Side-chain swaps in a minibinder against XerD

The target is the site-specific recombinase XerD from Bacillaceae.

Target sequence: MAMRNHLLFKLLATTGMRRSEIVELTWKQIDLSNNTIRIYGKGKKERLLPLHPMVVPLIKSYMGSLEEYQLHPSQPVFLNKNGKKLNPRGLHKIFIFI

Starting binder: MDLFDLFIKIYRRMFNFYDEVKNDKKFSGFDEFIKAMEAADGKHIELLAKIEKEGEISDEDVRKLLRIYREYERIYERFVRKYREQQ

Predicted starting complex, target first:
Amino acid sequence: MAMRNHLLFKLLATTGMRRSEIVELTWKQIDLSNNTIRIYGKGKKERLLPLHPMVVPLIKSYMGSLEEYQLHPSQPVFLNKNGKKLNPRGLHKIFIFI
Amino acid sequence: MDLFDLFIKIYRRMFNFYDEVKNDKKFSGFDEFIKAMEAADGKHIELLAKIEKEGEISDEDVRKLLRIYREYERIYERFVRKYREQQ
């Protein structure tokens, strides 16, 4: 979870993704051959964003902490403790601040 | 501003600085900057792992997170200054 949370911070900081977009992110949207990330916006619009060079190694390190079945293209990138998609409410619980 | 937003803000500043200086041959501090960031990252990851084991965040954990945030600030300020001195 710590690596997940650290990557989440850095990905948000470098891409400008909405929190809802990052929690919906699946592995098929990440292209490590071209170092890009595809984001599905509202109304069938897509955008292709570069992955920051400092973020790419963090993604690979996080992938190393997962089982092979969790890396299937259809699987969510960010998982909760139960191995399911992290949702915005779960994200809020992780980072509750005064 | 909460701690989440503070970390997003400082990471964004550091990545913007990275992008500004990565190809500037006048800046001799690039590798040092990267290594300092990586060291701070290790501390942040370690603390997040400890908080996860605890299952909740304490006042002491908040203070430790703030110290790590300030460490990132010091790294950013140090290397921005070094870069300016080399211009």

All structures and outcomes here come from computation, so each verdict on binding is a prediction rather than a measurement.

Binder Y11 rests on target F9 and K10, and binder I45 on target A2 and H6. After Y11L/I45L, how well does the candidate bind?

Result: Probably far better, and it becomes the working design. Both leucines keep those contacts and L11 adds target A13, although binder R12 loses its hydrogen bond to that residue's backbone. Shedding tyrosine's hydroxyl may suit this largely nonpolar patch, but either swap could be responsible.

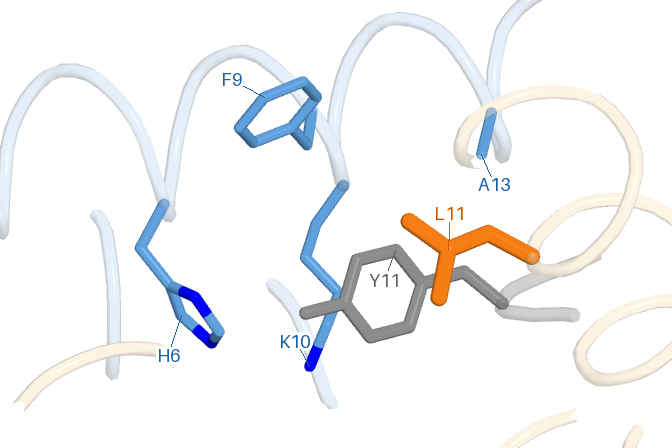
Y11L, with the old side chain gray, the new one orange, and target H6, F9, K10 and A13 blue. Throughout, dashed lines are the polar contacts of just the one model drawn; a bond that most other predictions lack is treated as absent in the text.

Binder F4 nestles among target L8, F9, L12, R19 and F95. Binder R12 touches target A13, while binder D41 meets target H6 and forms a salt bridge with K10. Is F4V/R12Y/D41H better, worse or tied?

Result: Far worse in the prediction, with no reliable placement on the target. Shrinking a well-surrounded ring and removing an acid from a salt bridge are both plausible causes.

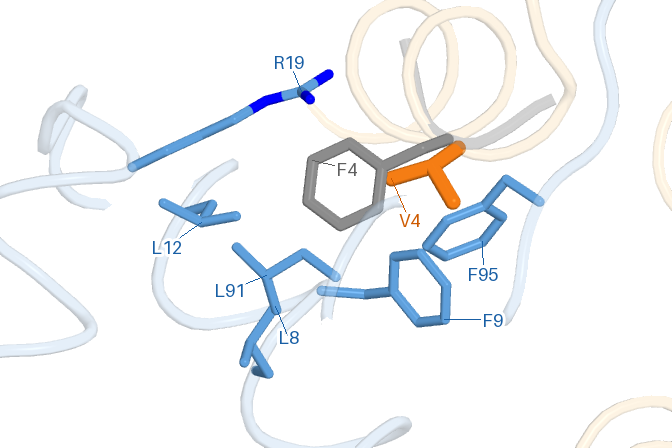
F4V among target L8, F9, L12, R19 and F95.

Binder R12 lies against target A13, and binder D19 hydrogen-bonds to target H52. Does R12I/D19S bind worse than the working design?

Result: Yes, it is predicted to bind far worse. Isoleucine still meets A13, but serine only grazes H52, perhaps being too short to keep the hydrogen bond.

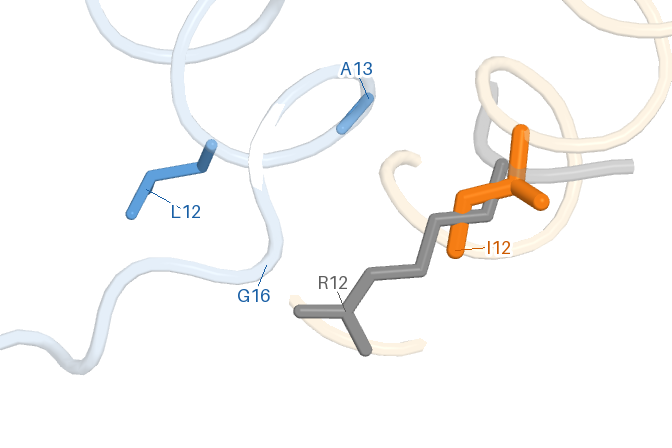
R12I beside target L12, A13 and G16.

Binder L3 touches target F95 and I98, binder F4 fills the patch around target L12, and binder L45 meets target A2 and H6. What verdict does L3V/F4Y/L45I earn?

Result: Unfavourable; predicted binding falls. Valine loses F95 and isoleucine trades A2 for target M3. Tyrosine gains target I94 but leaves L8, L12 and R19, suggesting that its hydroxyl fits poorly there.

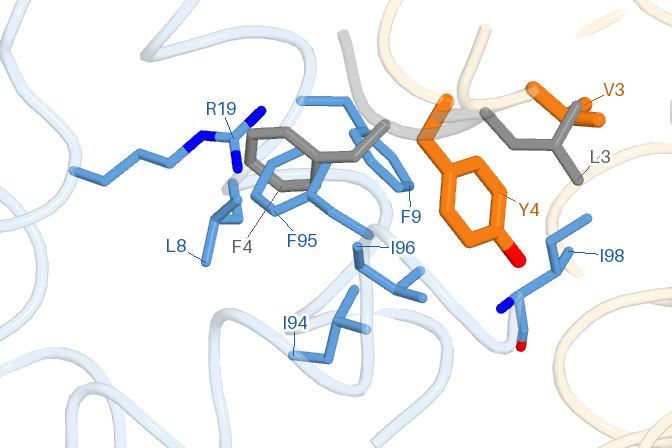
F4Y and L3V near target F9, I94, F95 and I98.

Binder M1 has no lasting partner, while binder F4 and H44 share target F9. How does binding fare after M1E/F4L/H44A?

Result: Probably far worse. No dependable complex emerges, possibly because two rings around F9 disappear together.

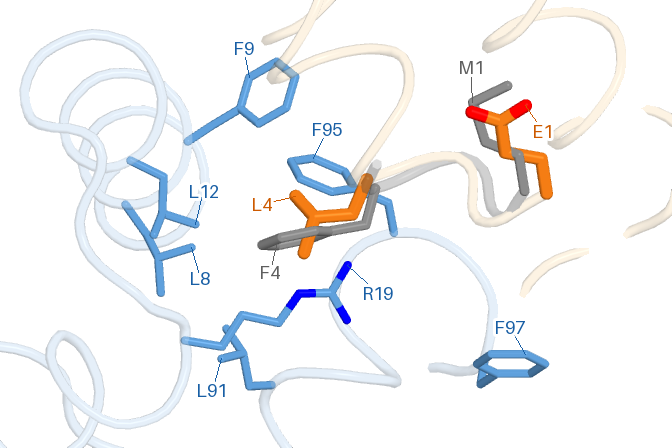
F4L and M1E near target F9, L12, F95 and F97.

Binder L3 meets target F95 and I98, binder R12 meets target A13, and binder L6 makes no consistent contact. Which tag fits L3F/L6I/R12A: better, worse or tie?

Result: Worse, by a wide computed margin. Phenylalanine keeps only I98, isoleucine stays unengaged, and alanine scarcely reaches A13. These losses may outweigh the contacts gained elsewhere.

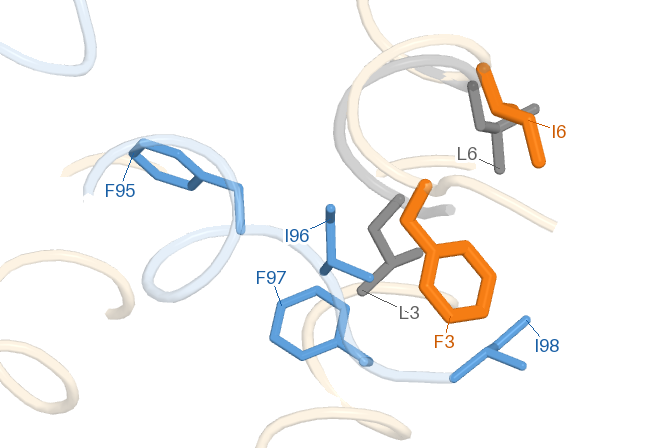
L3F and L6I beside target F95, I96, F97 and I98.

Binder F15 spans target K10, T14, H52 and M54. Binder L11 covers target F9, K10 and A13, and binder L3 covers target F95 and I98. Does L3Q/L11M/F15I weaken binding?

Result: Yes, sharply, according to the model. Glutamine merely brushes I98, methionine keeps only K10, and isoleucine loses K10. Thinner hydrophobic coverage along the first helix is a likely reason.

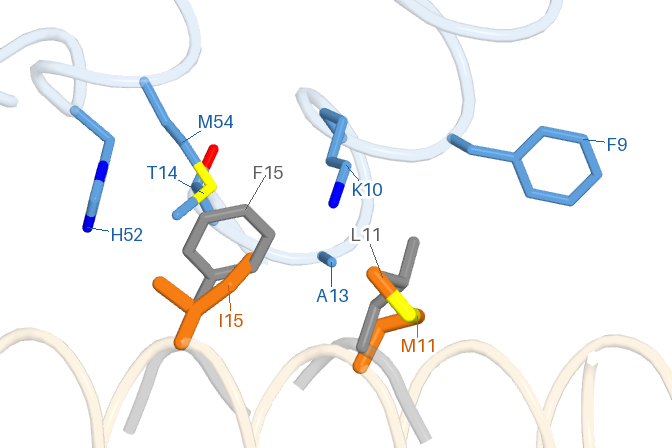
F15I and L11M facing target F9, K10, T14, H52 and M54.

Binder F7 leans on target F9, binder R12 leans on target A13, and binder M1 has no regular partner. How would you judge M1L/F7L/R12W?

Result: Unfavourable; predicted binding drops steeply. Binder L7 retains F9, but L1 and W12 only skim target I98 and A13, respectively. Binder L11 also loses A13, so the bulky tryptophan may disturb nearby packing.

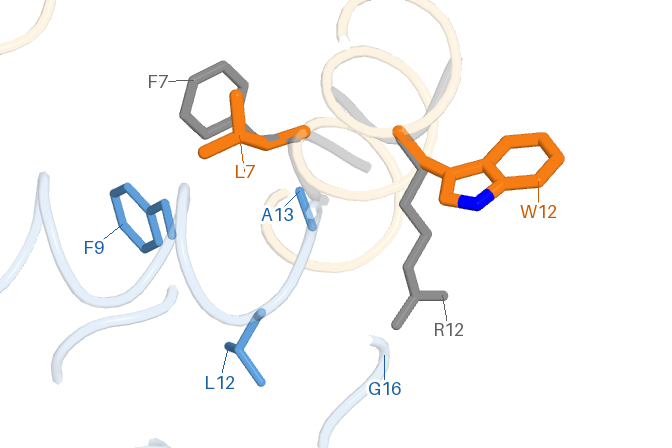
R12W and F7L near target F9, L12 and A13.

Binder F7 touches target F9, binder F15 bridges target K10, T14, H52 and M54, and binder L48 grazes target A2, N5 and F9. How well does F7I/F15L/L48K bind?

Result: Probably far less well, and its position on the target is uncertain. Removing two rings while adding a charge near F9 may undermine the hydrophobic face.

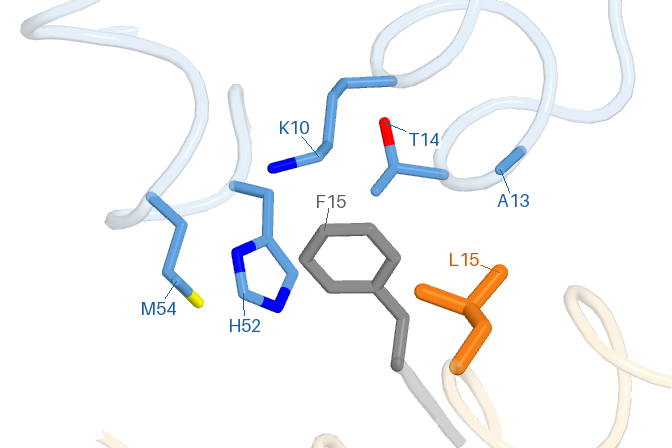
F15L beside target K10, T14, H52 and M54.

Binder D2 forms a salt bridge with target R19, and binder L3 meets target F95 and I98. Binder E52 hydrogen-bonds to the backbone of target M1 and A2. Is D2R/L3D/E52R better, worse or level?

Result: Far worse, as modelled. The salt bridge and hydrogen bonds vanish, though binder R52 still touches M1, and binder D3 hardly reaches I98. Reversing two charges and putting an acid against nonpolar residues could each hurt.

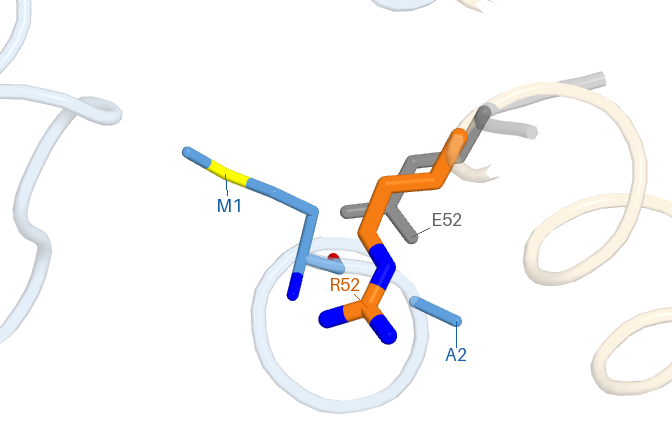
E52R beside target M1 and A2.

Binder L48 brushes target A2, N5 and F9, binder Y72 brushes target H6, and binder L6 lacks a stable contact. Does L6F/L48V/Y72G make a poorer binder?

Result: Yes, a far poorer one is predicted, without a trustworthy bound arrangement. Such light contacts explain little, though glycine might destabilize the third helix.

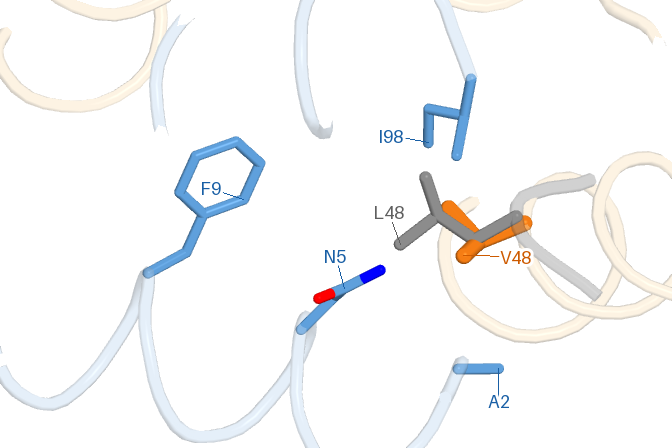
L48V near target A2, N5, F9 and I98.

Binder M37 sits against target M54, and binder Y72 just reaches target H6. What is the verdict on M37F/Y72R?

Result: Strongly unfavourable for predicted binding. Phenylalanine keeps M54, but arginine lands near target K10, where like charges probably repel.

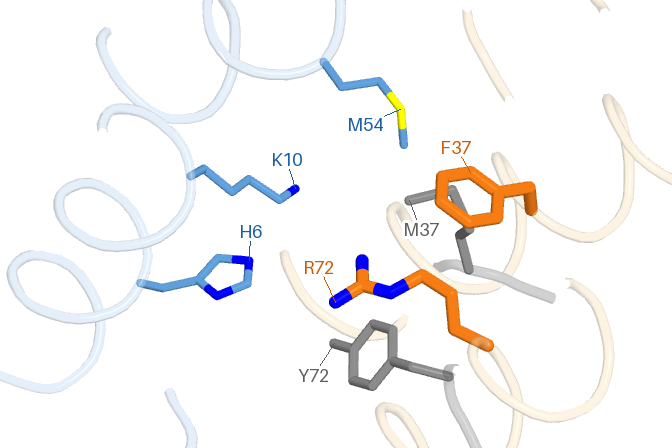
M37F and Y72R with target H6, K10 and M54.

Binder F4 and H44 both contact target F9, while binder E52 holds the backbone of target M1 and A2. After F4W/H44W/E52W, how well does the candidate bind?

Result: Probably far less well. The model finds no convincing fit, perhaps because three tryptophans crowd the interface.

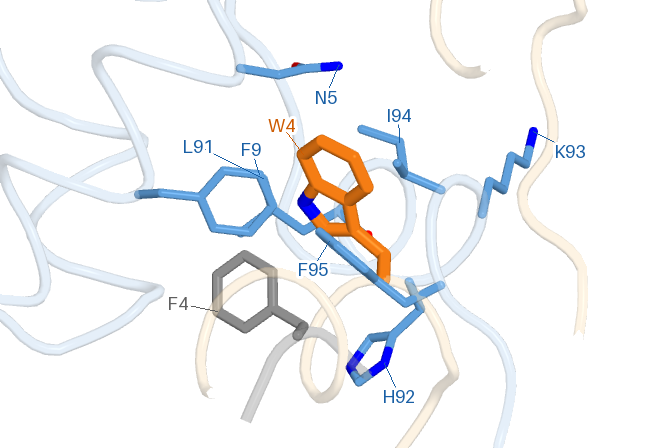
F4W near target F9, L91, H92, I94 and F95.

Binder Y18 covers target H52 and M54, binder L48 skims target A2, N5 and F9, and binder L66 has no persistent partner. Would you tag Y18E/L48P/L66I better, worse or tie?

Result: Far worse by prediction, with no credible placement. Proline may disrupt the second helix, and glutamate cannot supply tyrosine's aromatic surface.

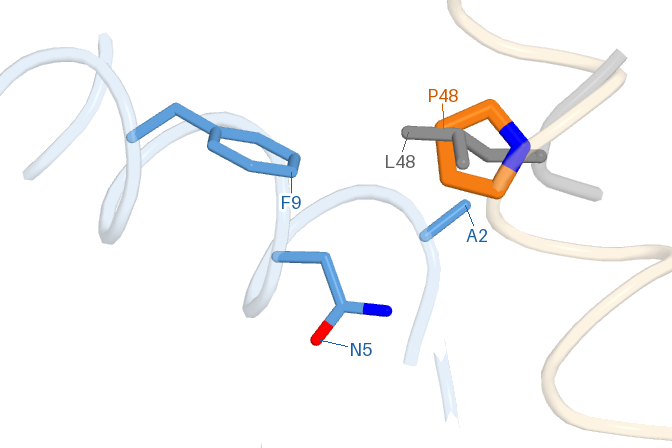
L48P beside target A2, N5 and F9.

Binder M37 and H44 touch target M54 and F9, respectively, and binder E52 hydrogen-bonds to target M1 and A2. Does M37F/H44F/E52D bind worse than the working design?

Result: No, it is predicted to bind better, and all three swaps carry forward. Binder F37 keeps M54, binder F44 adds target H6 to F9, and binder D52 touches M1 without the hydrogen bonds. Broader nonpolar packing may explain the gain. M37F also appeared in a losing candidate, which casts suspicion on its partner there, Y72R.

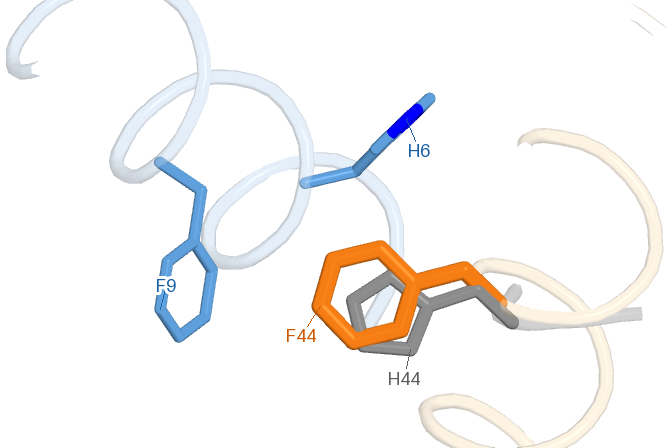
H44F against target H6 and F9.

Binder D41 touches target H6 and pairs with the charge of target K10, while binder D52 meets target M1. What verdict suits D41Y/D52L?

Result: Unfavourable; computed binding falls a long way, and the complex is poorly defined. Loss of the salt bridge is a plausible cause, shared with the candidate carrying D41H.

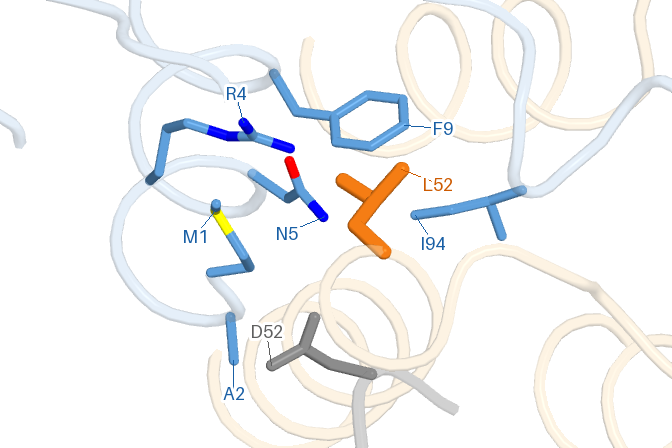
D52L near target M1, A2, R4 and N5.

Binder L11 lies on target F9 and K10, while binder I34 and I57 graze target M54 and F97, respectively. How well does L11F/I34V/I57L bind?

Result: Probably better, making it the working design. Phenylalanine keeps F9 and K10, valine has no lasting contact, and leucine settles against target F95. That added packing may help, and position 11 evidently has room for a ring.

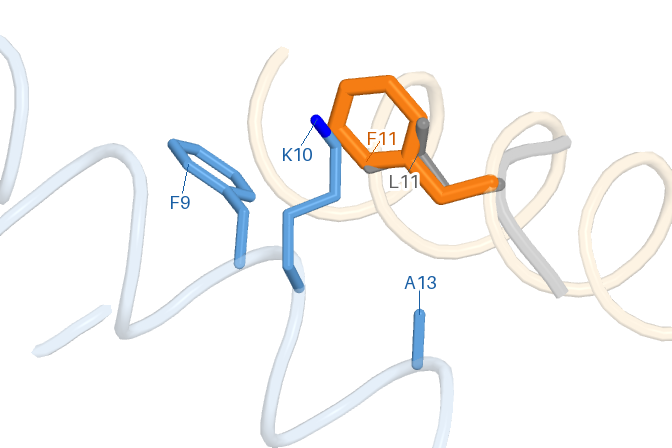
L11F beside target F9, K10 and A13.

Binder F4 now contacts target L8, F9, L12, R19, L91, H92 and I94, and binder R12 still meets target A13. Is F4L/R12M better, worse or tied?

Result: Worse in the model. Methionine preserves the A13 contact, but leucine reaches only target F9 and F95, and binder L3, L48 and L57 all lose F95. Leucine probably underfills the space the ring occupied.

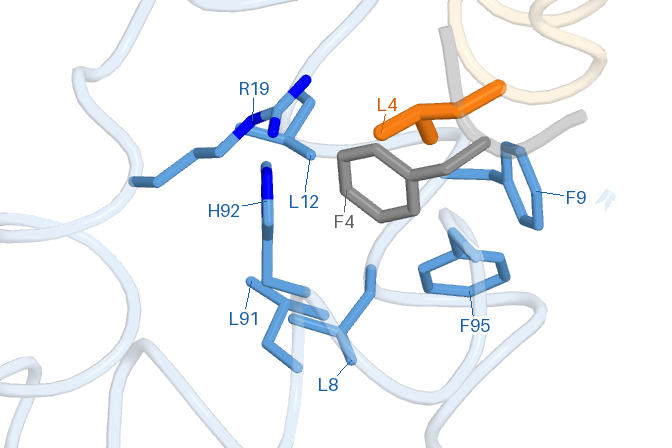
F4L among target L8, F9, L12, R19 and F95.

The best design combines Y11L/I45L, M37F/H44F/E52D and L11F/I34V/I57L, and is predicted to bind far better than the starting binder.

Final sequence: MDLFDLFIKIFRRMFNFYDEVKNDKKFSGFDEFVKAFEAADGKFLELLAKIDKEGELSDEDVRKLLRIYREYERIYERFVRKYREQQ

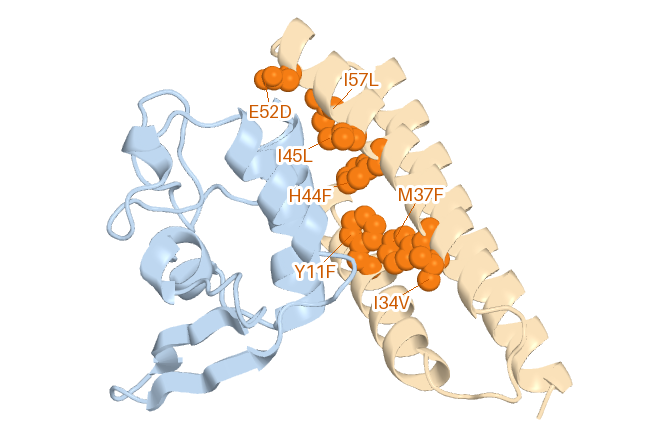
The final complex, with the target pale blue, the binder pale orange, and side chains that differ from the start as orange spheres.

The predictions favor a broad hydrophobic face on the binder's first two helices, although the swaps came in groups and no single effect is isolated. Binder F4 fills the patch around target L8 and L12, and every candidate replacing it fares worse. Binder F7, I8, F11 and F44 surround target F9, while binder F15, Y18 and F37 cover target M54. Leucines at binder positions 3, 48, 57 and 65 gather around target F95.

Around that face, the predictions favor keeping binder D5, D19 and D41 as polar partners for target R19, H52 and K10, respectively, and binder R12 beside target A13. They argue against shrinking F4 or F15, crowding the interface with tryptophan, adding charge to its nonpolar patches, placing a positive charge near target K10, and putting proline or glycine within the helices.